Researcher: The target is a bacterial HigA2-like helix-turn-helix domain-containing protein: MADDLGLTDVDAYMMELKAKLYTKSSALIKASKYTHEQIAHQMGTSRSRISRIANHGENNVSIELLIKLIATLEGKQAIKFAA

The starting nanobody, numbered sequentially along its chain: QVQLVESGGGLVQAGGSLRLSCAASGNLFNVDAMGWYRQTPGSQRELVATIDYKNGRFAGNTNYVDSVKGRFTISGDNAKNTVYLQMSSLKPEDTAVYYCNLDKYNEVLGRYDDYWGQGTQVTVSS

Modeller: All structures and outcomes here are computed predictions, with no affinity measured.

Researcher: The binder's K54, in CDR2, grazes target N60. Would K54R mature affinity?

Modeller: No, predicted affinity stays about flat. Arginine keeps the charge and finds no lasting partner, so the parent stays.

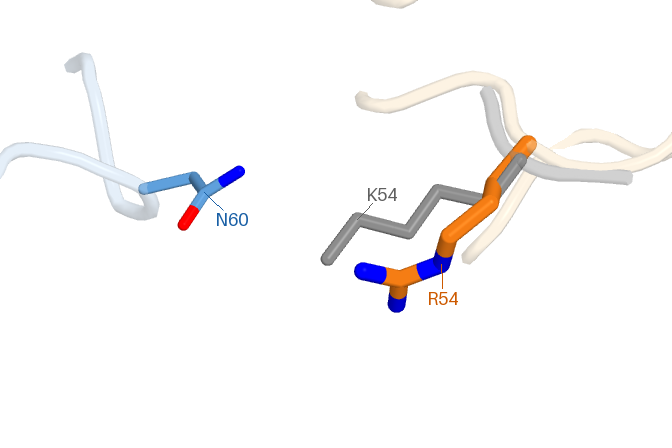
K54R near target N60, with the old side chain gray, the new one orange and target residues blue. Dashes in these pictures mark polar contacts in a single prediction; the description keeps to bonds found in a majority of the models.

Researcher: Y112 in CDR3 rests against target S46 and R49. How does Y112I stack up against the parent?

Modeller: Behind it in predicted binding, with no reliable placement on the target. Branched isoleucine probably cannot replace the broad aromatic ring beside R49.

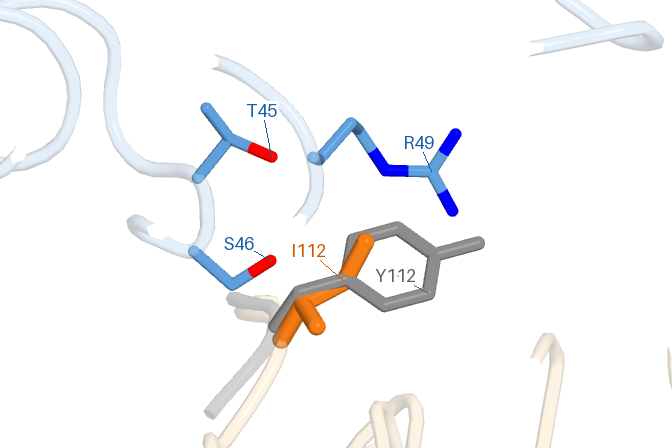
Y112I laid onto the parent's pose, with target T45, S46 and R49.

Researcher: D32 in CDR1 forms a salt bridge with target R49, while V108 in CDR3 has no steady contact. Where does D32N with V108E land?

Modeller: Far above the parent in predicted binding, so both edits carry forward. N32 hydrogen-bonds to target E58, the binder's Y112 gains a hydrogen bond to N60, and E108 stays unengaged. Removing a negative charge near E58 may help, but neither edit is isolated.

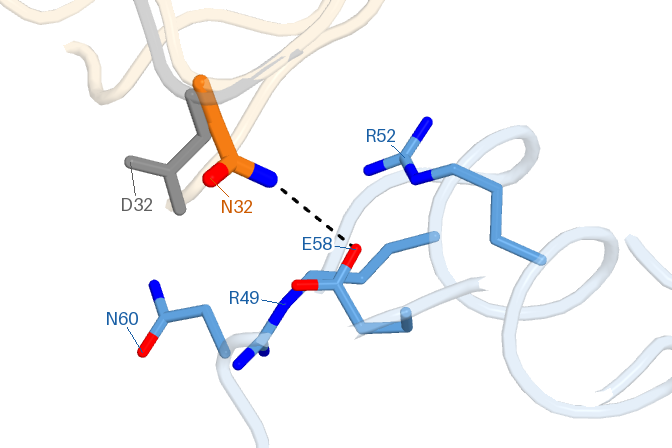
D32N with target R49, R52, E58 and N60.

Researcher: N101 in CDR3 hydrogen-bonds to target S48. Does N101L strengthen or weaken the complex?

Modeller: It is predicted to weaken it. Leucine touches S48 but cannot hydrogen-bond, and target R52 trades its salt bridge with the binder's D103 for one with D52. Either change could explain the drop.

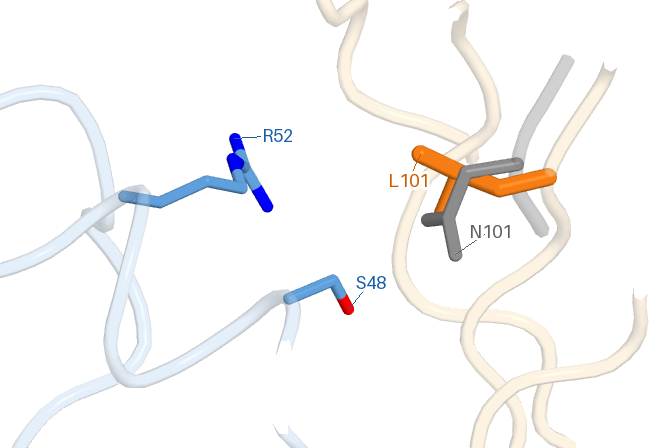
N101L with target S48 and R52.

Researcher: N32 bonds to target E58, and R111 in CDR3 lies against target G44. Can I order N32D with R111K without worrying about losing binding?

Modeller: No, predicted binding drops sharply, and the pose becomes uncertain. Aspartate may be repelled by E58, though lysine also removes the flat guanidinium group of R111, so the cause is unresolved.

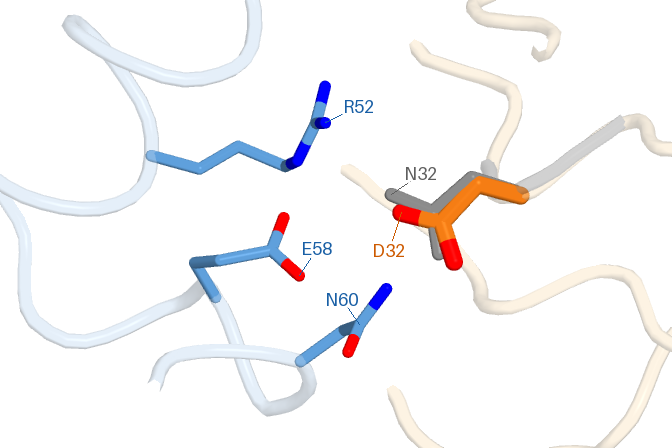
N32D laid onto the parent's pose, with target R52, E58 and N60.

Researcher: T50 in CDR2 sits against target R52, and N101 bonds to target S48. Would T50Q with N101H mature affinity?

Modeller: No, predicted affinity erodes badly, and no dependable pose emerges. Both replacements are larger and may crowd this target helix.

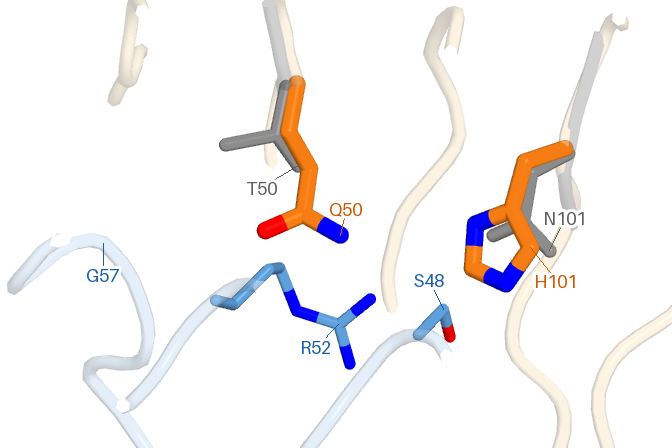
T50Q and N101H laid onto the parent's pose, with target S48, R52 and G57.

Researcher: D114 in CDR3 touches target S46 and hydrogen-bonds to the S48 side chain and the R47 and S48 backbone. How does D114E compare?

Modeller: Roughly level in predicted binding, so the parent stays. Glutamate keeps those hydrogen bonds, suggesting that the carboxylate matters more than its reach. Such a group suits the exposed backbone amides often found where a helix begins.

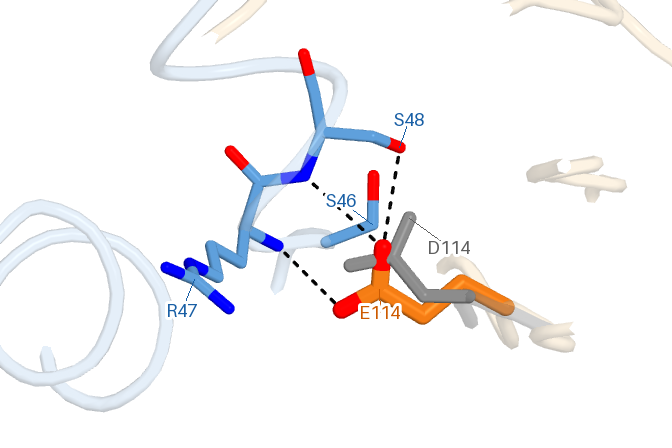
D114E with target S46, R47 and S48.

Researcher: A33 in CDR1 nestles against target R52, and R111 meets target G44. Where does A33W with R111S land?

Modeller: Far below the parent in predicted binding, without a trustworthy pose. Tryptophan may be too bulky beside R52, while serine may fall short of G44.

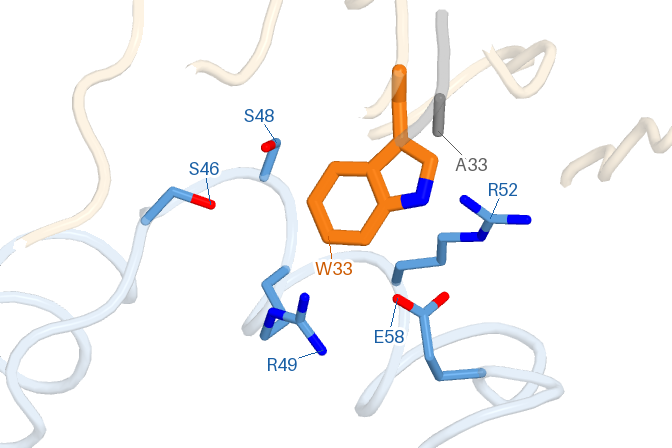
A33W with target S46, S48, R49, R52 and E58.

Researcher: With N32 bonded to target E58 and A33 against target R52, what does N32E with A33W do to the complex?

Modeller: It is predicted to weaken it greatly, leaving the placement unclear. Both designs containing W33 fare badly, which points toward crowding, but an acid near E58 could also contribute.

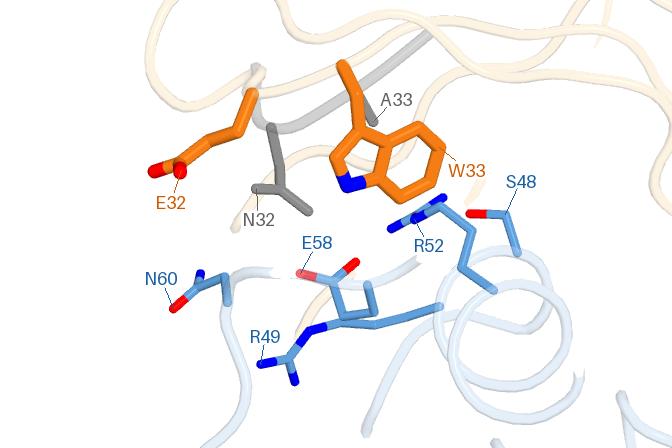
N32E and A33W laid onto the parent's pose, with target S48, R49, R52, E58 and N60.

Researcher: Y112 now touches target R49, hydrogen-bonds to N60 and pairs backbone to backbone with S46. Can I order Y112E without losing binding?

Modeller: No, binding is expected to fall steeply, and the pose is unreliable. An acid might seem suited to R49, but this result and Y112I suggest that the site prefers the ring.

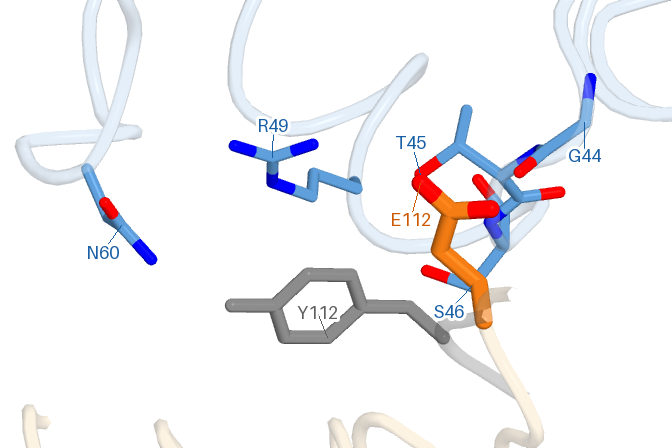
Y112E laid onto the parent's pose, with target G44, T45, S46, R49 and N60.

Researcher: T50 contacts target R52, and D113 in CDR3 only brushes target S46. Would T50Q with D113G count as affinity maturation?

Modeller: No, predicted affinity falls a long way, with no convincing pose. Q50 again accompanies a large loss, perhaps through crowding, although glycine could also loosen the loop between the binder's Y112 and D114.

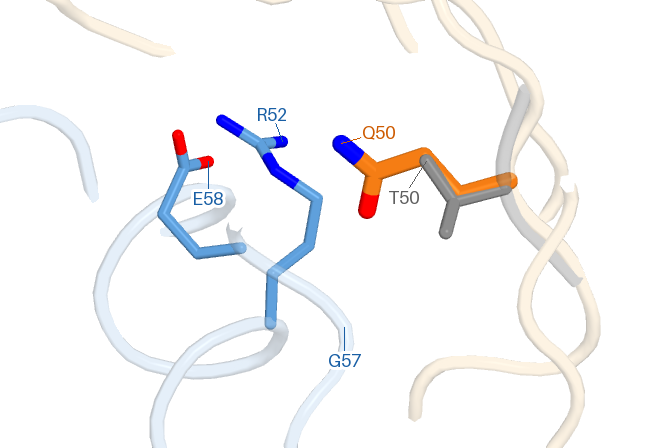
T50Q laid onto the parent's pose, with target R52, G57 and E58.

Researcher: N101 bonds to target S48, and R111 rests on target G44. How does N101S with R111N stack up?

Modeller: Behind the parent in predicted binding. S101 loses hold of S48, and N111 only skims G44. Both are probably too short, though their effects cannot be separated.

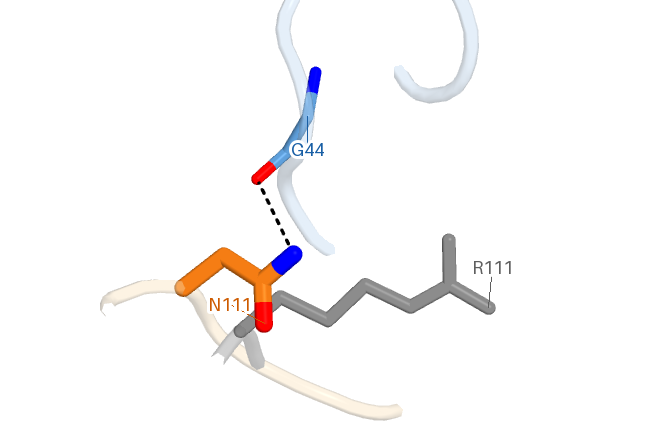
R111N with target G44.

Researcher: Where does N32R land, given that N32 hydrogen-bonds to target E58?

Modeller: Above the parent in predicted binding, and it becomes the new parent. R32 hydrogen-bonds to target T45 and lies along R49, while the binder's N61 gains a hydrogen bond to N59. The longer reach may outweigh repulsion from nearby target R49 and R52.

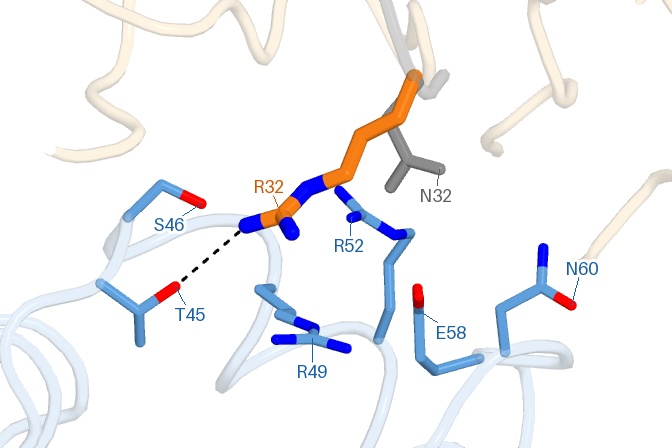
N32R with target T45, S46, R49, R52, E58 and N60.

Researcher: D52 in CDR2 now only grazes target N59. Does D52Q strengthen or weaken the complex?

Modeller: The prediction is a much weaker complex with no settled pose. So light a contact doesn't explain that. Aspartate may support the loop's shape or offset nearby positive charge.

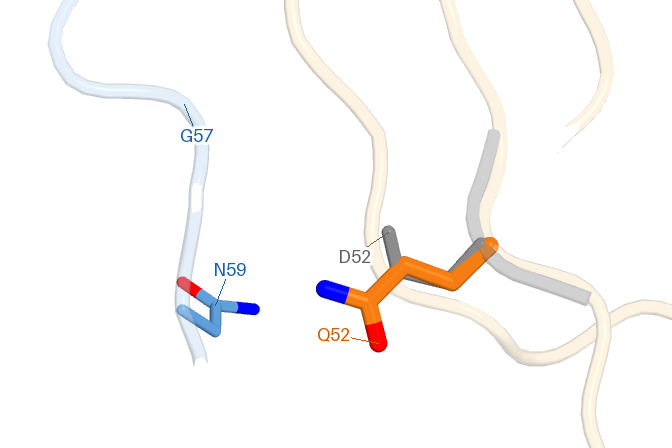
D52Q laid onto the parent's pose, with target G57 and N59.

Researcher: R111 lies on target G44, and Y112 pairs with the target S46 backbone. Is R111T with Y112L safe to order?

Modeller: No, predicted binding drops heavily, and the placement is doubtful. Losing the ring fits the earlier results at 112, but shortening R111 may matter too.

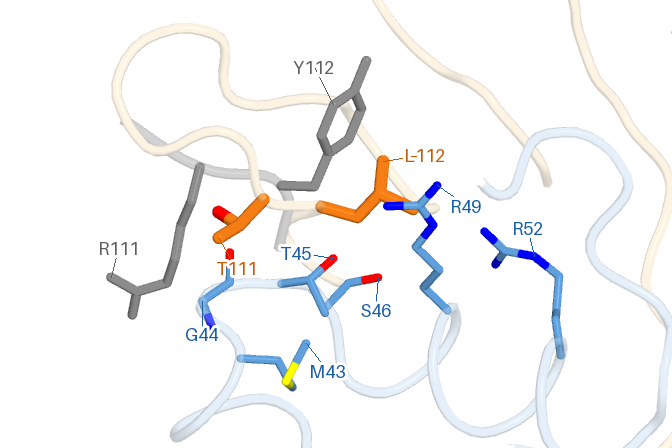
Y112L and R111T laid onto the parent's pose, with target M43, G44, T45, S46, R49 and R52.

Researcher: R32 bonds to target T45 and touches R49, close to the positive charges of R49 and R52. Would R32Q mature affinity?

Modeller: No, it erodes predicted affinity. Glutamine removes the charge conflict but merely brushes target N60, and the binder's R111 leaves G44. Arginine's reach or charge apparently gives more than it costs.

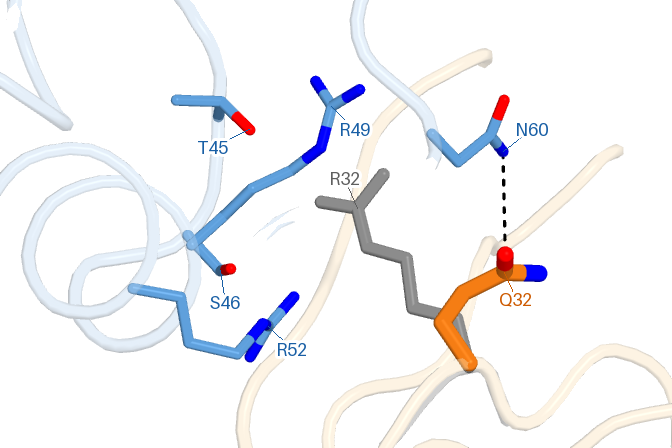
R32Q with target T45, S46, R49, R52 and N60.

Researcher: N106 in CDR3 has no lasting target contact. How does N106D compare with the parent?

Modeller: It is ahead in predicted binding and carries forward. D106 stays off the target too, but the binder's R32 leaves T45 and R49 for a salt bridge with E58, while D103 settles against R52 and Y112 against R49. The effect is presumably indirect, perhaps through loop shape or overall charge.

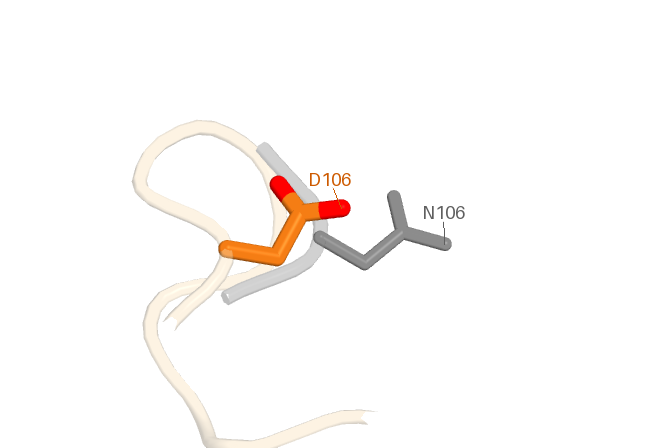
N106D, with no target residue close enough to be drawn.

Researcher: Which design is best overall?

Modeller: The one carrying D32R, N106D and V108E. It is predicted to bind far better than the start, with moderate confidence in its interface.

Its sequence is: QVQLVESGGGLVQAGGSLRLSCAASGNLFNVRAMGWYRQTPGSQRELVATIDYKNGRFAGNTNYVDSVKGRFTISGDNAKNTVYLQMSSLKPEDTAVYYCNLDKYDEELGRYDDYWGQGTQVTVSS

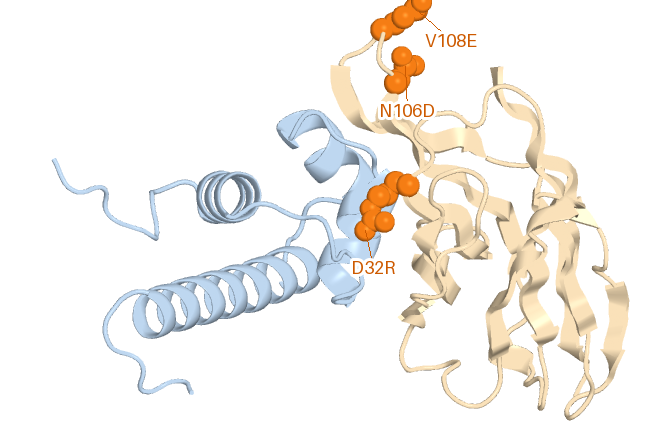
The final complex, with the target pale blue, the binder pale orange and side chains that differ from the start as orange spheres.

Researcher: What does this target want from a binder?

Modeller: The predictions favor gripping the target from S46 to R52. On the binder, that means aspartate or glutamate at 114 for the R47 and S48 backbone, D103 for S46 and R52, and tyrosine at 112 beside R49. Framework residues Y37, R45, L47 and W116 also meet this helix, though none of those is varied here.

At binder position 32, arginine does best and can reach target E58. The predictions also favor keeping N101 and D52, and an acid at 106 despite its lack of contact.

They argue against replacing the ring at 112 with an aliphatic or acidic side chain. More tentatively, since the evidence comes from paired edits, they discourage enlarging A33 or T50 beside target R52, replacing R111, or putting an acid at 32.